Scientist: The target is an IclR family transcriptional regulator domain-containing protein from Carnobacteriaceae.

Target sequence: SKIGQKAPLYCTAVGKAILATRSLQEVEAYWENITPEKKTGKTITEFEELLLELKEVREQGYALDDEEFEYGIVCVGAVFSSYKEVAAGAISISLSITEKPEIDFYVNKVVACSKRITQLLGGNWN

Starting minibinder: MITATYKKSDEDNNYTLEVEFDEGDVERYAEAHFYGLELDEEIAEQIVEDVLDIVLPDEEEEEE

Predicted complex (target, then binder):
């Protein structure tokens, strides 16, 4: 089987949540080592647009993938911390676009879960 | 149907918890990715329960 079938960081909720924890230099290095592909008409493929999105992710505490990776699918993601890593991992939910009107409910659940995981791993919360 | 799996990625020393809820017309999928961190069993069990809560309907959702 294929191990590490990872969706791209730039167009997934988990990926953008993780990228938002990295320095500008790290995000630039990431961007220089990929060839961004438009998966849908909503996929971000310009570096300046990605930087604006990541700023929003940092400010709100979660990332949204609104049909950026796959039409019909919306995802919410958030990072969690451990005692030694700010980005020890990330949690997400993937939903049909038909559940998007309820997205704030799932955002709250995902963010609450990320804070709970941070507590369990001995990390700093905010 | 509810399924939950916890597994190690081969080459990255990463772990992934995957939880899926799929009943009727409702399908929800949650993941937690842990980078370079192996969880002890008690912590993993608590995290599974917290992740399940994201996907599980409450009783009122079944009426819609």

Colleague: All the structures and effects on binding here are computed predictions, not measurements.

Scientist: Take binder change D50→E. This helix aspartate rests against target R116 and forms a salt bridge with it. Would you expect the change to loosen the binder's hold?

Colleague: No, the predicted hold is about the same. Glutamate keeps both interactions, so either acid seems to suit the arginine, although binder D53 loses its salt bridge to target K109. The starting design remains the baseline.

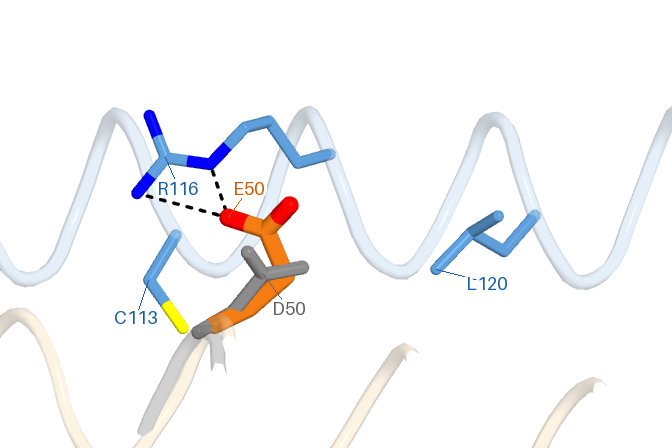
Binder D50→E near target C113, R116 and L120, with the old side chain gray, the new one orange and target residues blue. The close-ups each come from a single predicted structure, whose polar contacts are dashed; the description keeps to bonds found in a majority of the models.

Scientist: Binder Y29, in the third strand, lies against target S94, and their backbones hydrogen-bond. Does Y29→L leave predicted binding intact?

Colleague: Yes, and it improves predicted binding. Leucine keeps the backbone bond and gives up the side-chain contact, so the ring appears dispensable. The contacts don't explain the gain. This mutant becomes the baseline.

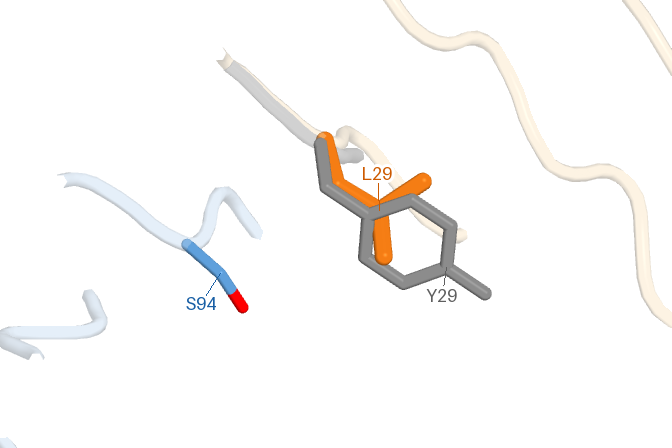
Binder Y29→L beside target S94.

Scientist: Binder D58, in a loop, only grazes target F105. Would one anticipate weaker predicted binding from D58→W?

Colleague: No, comparable binding is predicted. Tryptophan reaches target E102 and F105, but extra contact at this edge apparently adds little. We keep D58.

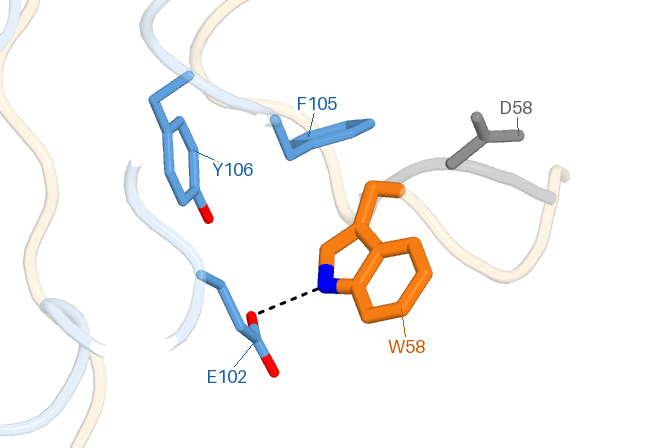
Binder D58→W near target E102, F105 and Y106.

Scientist: Now E27→K with I47→G. Binder E27 skims target S94, L95, S96 and E99, while I47, in the helix, sits against target I117. Would you expect a looser hold?

Colleague: Yes, a much looser one is predicted. K27 skims the same residues, and G47 has no lasting contact, though binder I43 now meets target L121. Glycine removes a hydrophobic side chain and tends to destabilize helices, making it the likelier cause, but neither change is isolated. The baseline stands.

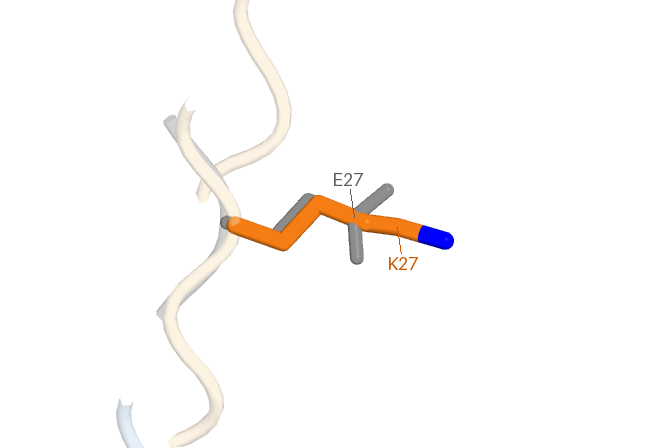
Binder E27→K, with no target residue near enough to draw.

Scientist: The binder's helix residue V51 touches target I91. Does V51→Y leave predicted binding intact?

Colleague: No, it severely impairs predicted binding. Tyrosine touches target I91 and C113, but binder D50 loses its packing against target R116, D53 its backbone hydrogen bond to target K109, and I54 its contact with target V110. The ring probably crowds the helix out of position, so valine stays.

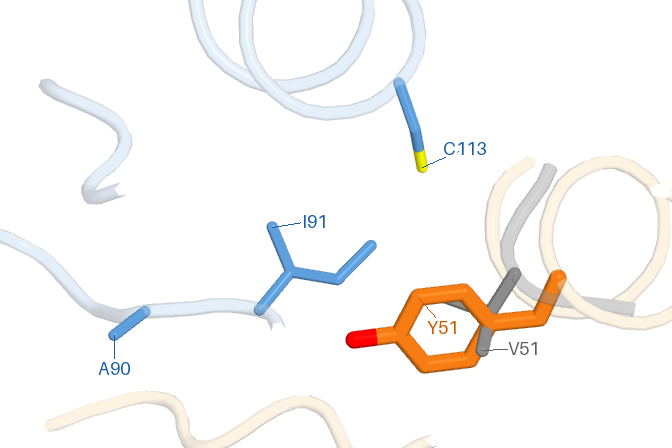
Binder V51→Y near target A90, I91 and C113.

Scientist: Back to binder D58 and its faint contact with target F105. Is the D58→E mutant predicted to bind less well than the baseline?

Colleague: No, similar binding is expected. The longer acid leans on F105, but as with tryptophan, the added contact makes no clear difference. The position seems tolerant, and the baseline is unchanged.

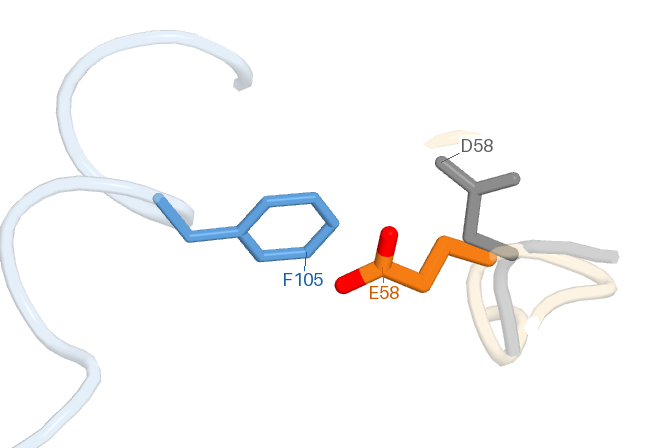
Binder D58→E beside target F105.

Scientist: Consider Y35→L with Q46→L. Binder Y35 contacts target I18, A88 and G89 and shares a backbone hydrogen bond with A88. Binder Q46 touches target L120. Would you expect the hold to loosen?

Colleague: Yes, the predicted hold is far weaker, and the mutant has no reliable placement on the target, so its contacts can't be read. Losing the ring may unseat that end of the strand, but Q46→L could also contribute. Neither is kept.

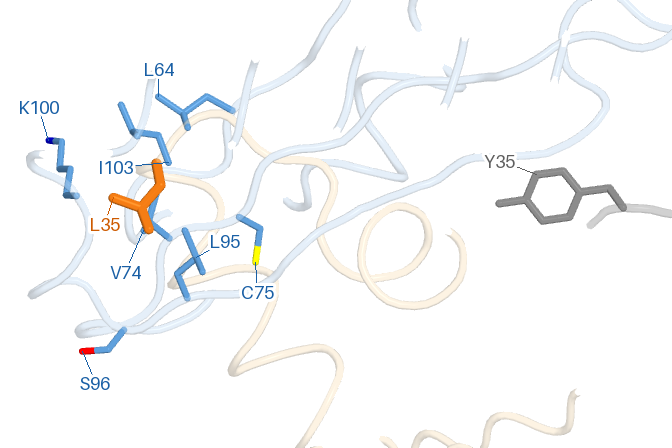
Binder Y35→L, with the mutant overlaid on the earlier design's pose and target L64, V74, C75, L95, S96, K100 and I103 drawn.

Scientist: What about E27→K with V55→L? Binder E27 lightly brushes target S94 to S96 and E99, and V55, in the helix, scarcely reaches target I93. Is predicted binding left intact?

Colleague: Yes, and it is predicted to improve. K27 makes no lasting contact, while L55 nestles against target I93, K109 and C113 and hydrogen-bonds to K109 through its backbone. Binder E23 gains a hydrogen bond to target Y106, and binder A32 and V51 gain contacts with target I91 and C113, respectively. Binder D53 lets go of target K109, and I54 of target I91. Leucine plausibly fills space that valine leaves empty, though the credit belongs to the pair. Both enter the baseline.

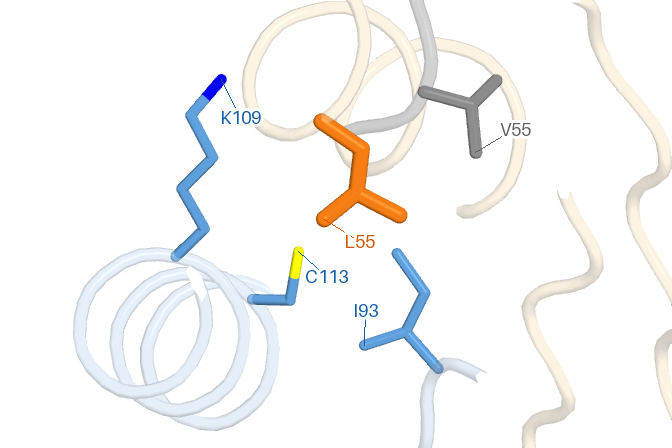
Binder V55→L near target I93, K109 and C113, with the old binder overlaid on the new pose.

Scientist: Binder A32, on the strand, now rests on target I91. Would one anticipate weaker predicted binding from A32→I?

Colleague: Yes, weaker binding is predicted. Isoleucine keeps I91 and adds target F80, so the contacts alone don't account for it. Perhaps the space is too tight for a branched side chain. Alanine stays.

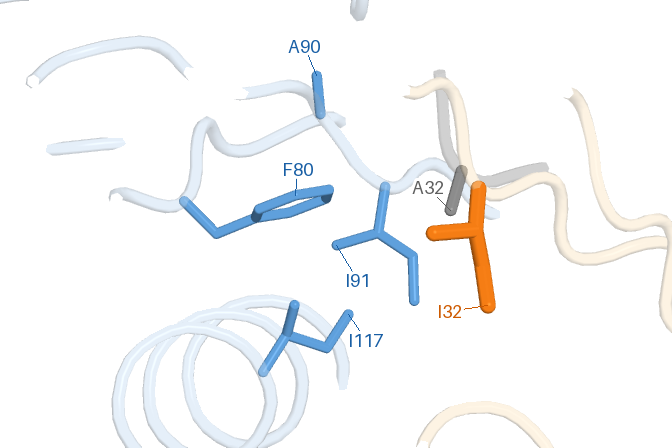
Binder A32→I among target F80, A90, I91 and I117.

Scientist: Take I43→T with I54→Y, both in the binder's helix. I43 just grazes target L121. I54 lies against target K109, A112 and C113, with a backbone hydrogen bond to K109. Would you expect a looser hold?

Colleague: Yes, it loosens in the prediction. T43 still grazes L121, while Y54 trades K109 for target R116. Binder L55 gains target I91 and V110, but binder E23 and R28 lose interactions with target Y106, and A32 leaves target I91. The ring may shift the helix, though threonine's share is unknown. We keep the baseline.

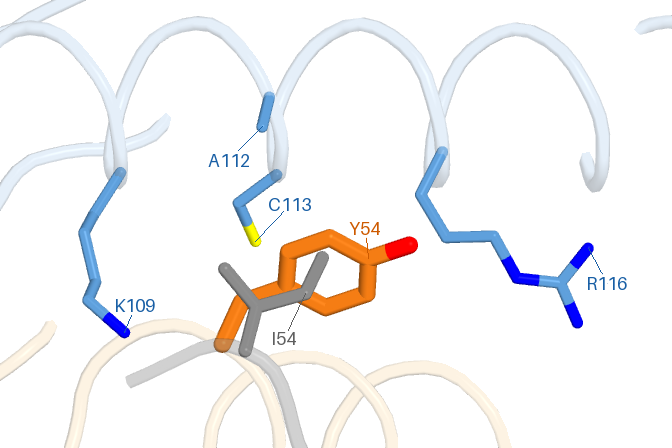
Binder I54→Y near target K109, A112, C113 and R116.

Scientist: Binder H33 touches target V14 and pairs its backbone with target A90, and binder F34 sits against target F80 and L121. Does H33→Y with F34→W leave predicted binding intact?

Colleague: Yes, predicted binding is essentially untouched. Y33 keeps histidine's interactions and adds target I18, while W34 keeps F80 but loses L121. Binder A32, G36 and L37 pick up target F80, K84 and Y83, respectively, and Y35 loses target G89. Gains and losses may cancel, and the pair isn't adopted.

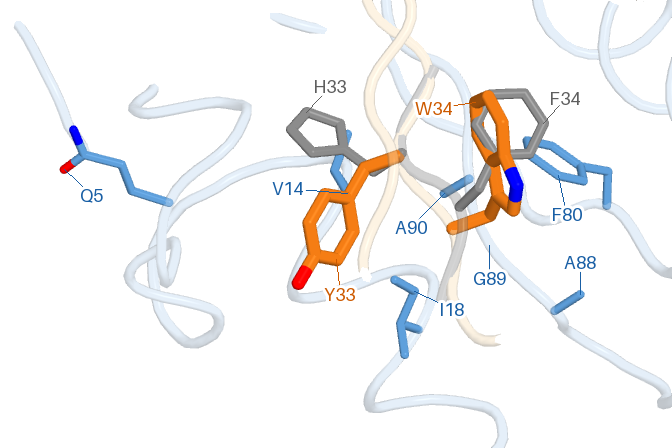
Binder H33→Y and F34→W near target V14, I18, F80 and A90.

Scientist: Binder A30 is only marginally in contact with target S92 and I93, and F34 meets target F80 and L121. Is the mutant with A30→L and F34→Y predicted to bind less well?

Colleague: Yes, much weaker binding is predicted. L30 presses on target I91 and I93, and Y34 retains only F80. Binder F21 and V26 make new contacts, but binder E23 loses target Y106, H33 loses target V14, and V51 loses target I91. Added bulk may disturb how the strand sits, though this mutant can't apportion the effect. Both are dropped.

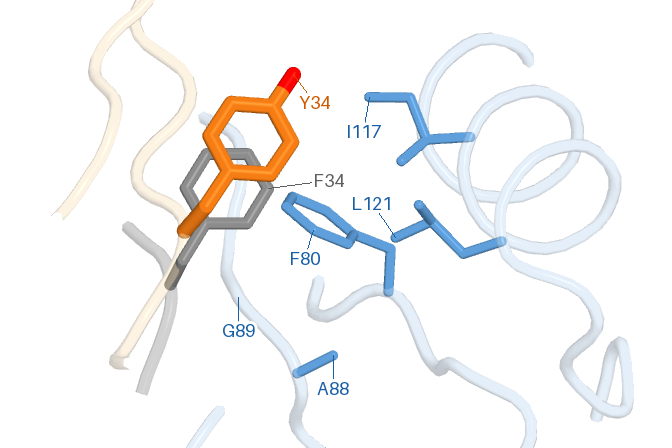
Binder F34→Y near target F80, A88, G89, I117 and L121.

Scientist: Now V51→M with I54→Y. Binder V51 contacts target I91, C113 and I117, and I54 contacts target K109, A112 and C113. Would you expect these to loosen the hold?

Colleague: Yes, greatly, according to the prediction. M51 keeps only I91, and Y54 again swaps K109 for target R116. Binder L55 gains contacts, but binder E23, A32 and I47 part from target Y106, I91 and L120, respectively. Two larger side chains probably keep the helix from seating closely. The baseline holds.

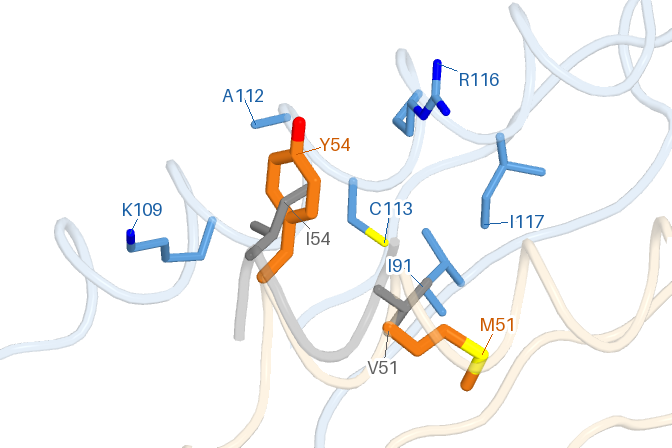
Binder I54→Y and V51→M near target I91, K109, A112, C113, R116 and I117.

Scientist: Does F34→Y alone, where the binder's ring meets target F80 and L121, leave predicted binding intact?

Colleague: No, it impairs predicted binding, even though tyrosine touches both. Its polar hydroxyl may be poorly accommodated in this hydrophobic spot. The drop is smaller than with A30→L included, suggesting that leucine carries its own cost there. Phenylalanine stays.

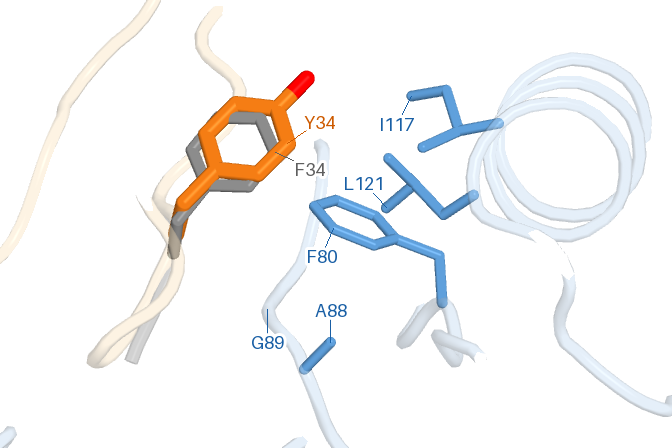
Binder F34→Y among target F80, A88, G89, I117 and L121.

Scientist: Combine F34→Y with L37→K. Binder F34 and the loop residue L37 both touch target L121, and F34 also touches target F80. Would one anticipate weaker predicted binding than the baseline's?

Colleague: Yes, far weaker binding is predicted. The binder shifts, Y34 exchanges F80 for target A88, and K37 has no lasting contact. Binder E23, H33 and L55 lose interactions too. Since this is worse than F34→Y alone, putting a charge in place of the leucine against L121 probably adds to the damage. Neither change is carried forward.

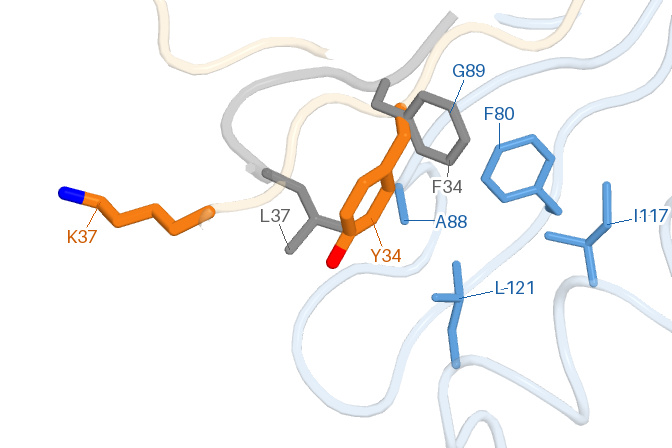
Binder F34→Y and L37→K near target F80, A88, I117 and L121.

Scientist: Binder E31 pairs its backbone with target S92, and V51 sits against target I91, C113 and I117. Would you expect E31→I with V51→M to loosen the hold?

Colleague: Yes, a looser hold is predicted. I31 preserves the backbone bond, but M51 only brushes I91 and C113. Binder I54 gains target I93 and V110 while losing its hydrogen bond to target K109, and binder E23 and A32 lose their contacts. Methionine may fit poorly, although it isn't isolated here. The baseline remains.

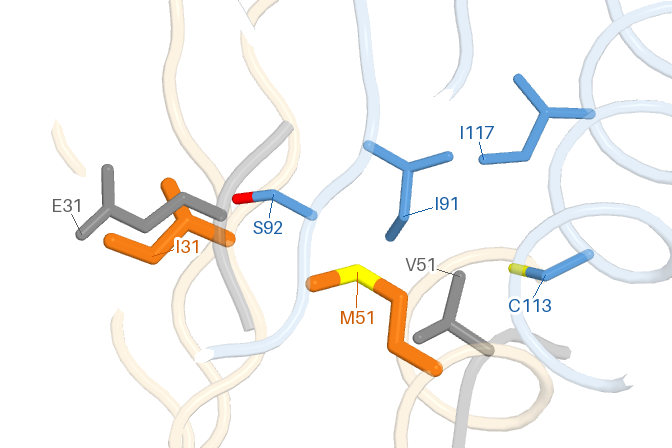
Binder E31→I and V51→M near target I91, S92, C113 and I117.

Scientist: And F34→Y with V51→M? Binder F34 covers target F80 and L121, and V51 covers target I91, C113 and I117. Is predicted binding left intact?

Colleague: No, predicted binding suffers badly. Y34 adds target A88, but M51 retains only I91, while binder A32 loses target I91 and L37 loses target L121. The loss exceeds that of F34→Y alone, which implicates methionine and suggests that position 51 needs a compact side chain. We keep both original residues.

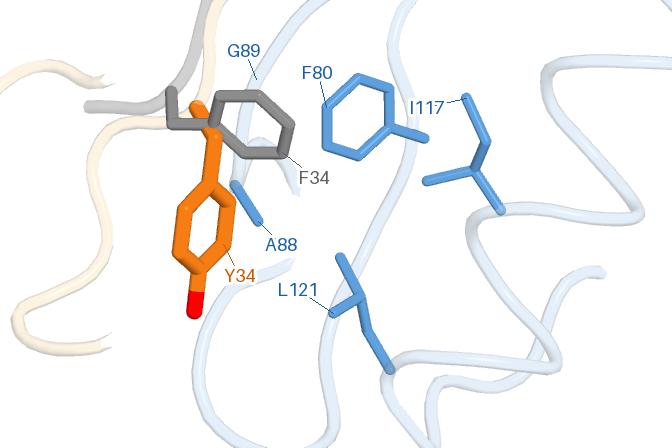
Binder F34→Y near target F80, A88, G89, I117 and L121.

Scientist: Binder L29 meets target S94 through a backbone hydrogen bond. Is the L29→K mutant predicted to bind less well?

Colleague: Yes, much weaker binding is predicted. The bond survives, yet binder E23, A32 and I47 lose target Y106, I91 and L120, respectively. The local contacts don't explain this. Leucine may support the binder's own fold better than either lysine or tyrosine, and it stays.

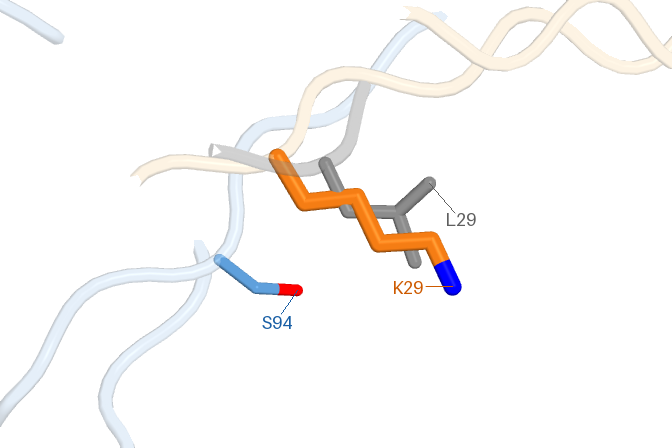
Binder L29→K beside target S94.

Scientist: Binder Y35 lies against target I18 and G89, its backbone bonded to target A88. Would you expect Y35→P to loosen the hold?

Colleague: Yes, the predicted hold weakens sharply, and no dependable bound arrangement emerges. Proline lacks both the aromatic ring and the backbone NH used in strand pairing, so it probably undoes this end of the interface. It isn't kept.

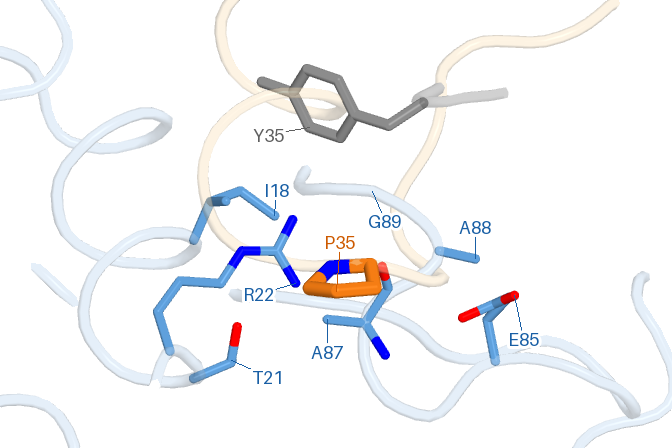
Binder Y35→P, with the mutant overlaid on the earlier design's pose, near target I18, A88 and G89.

Scientist: Which design is best overall?

Colleague: The one carrying E27→K, Y29→L and V55→L. It is predicted to bind far better than the starting design, with a confidently modelled interface.

Final sequence: MITATYKKSDEDNNYTLEVEFDEGDVKRLAEAHFYGLELDEEIAEQIVEDVLDILLPDEEEEEE

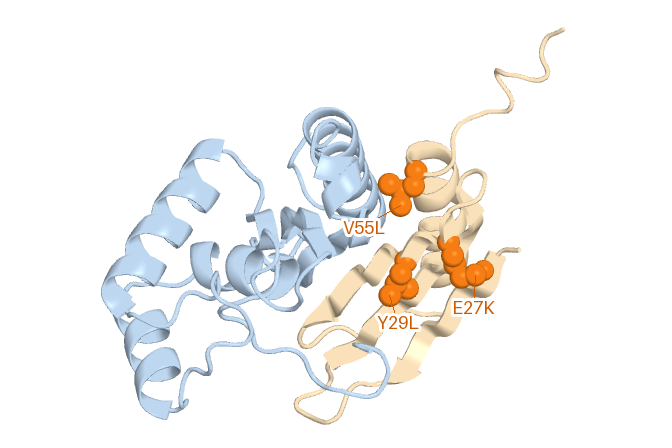
The whole final complex, with the target pale blue, the binder pale orange and side chains that differ from the start as orange spheres.

Scientist: So what does this target want from a binder?

Colleague: The predictions favor a strand and a helix working together. Binder positions 29, 31, 33 and 35 pair their backbones with target S94, S92, A90 and A88. That strand does best with leucine at 29, small residues at 30 and 32, phenylalanine at 34 against target F80 and L121, and tyrosine at 35 against target I18. Binder L37 helps cover target L121.

On the helix, they favor aliphatic side chains of the right size: binder I47, V51, I54 and L55, covering target I91, I93, C113, I117 and L120. Polar contacts flank this core, with an acid at binder 50 facing target R116, and binder E23 and R28 meeting target Y106, R28 also pairing with target E99.

They argue against extra bulk at binder 32 or 51, tyrosine at 34, lysine at 29 or 37 and proline at 35, and less certainly against leucine at 30, glycine at 47 and tyrosine at 54. Added contact at 58 brings no predicted gain, so fit within the core appears to matter more than reaching additional target surface.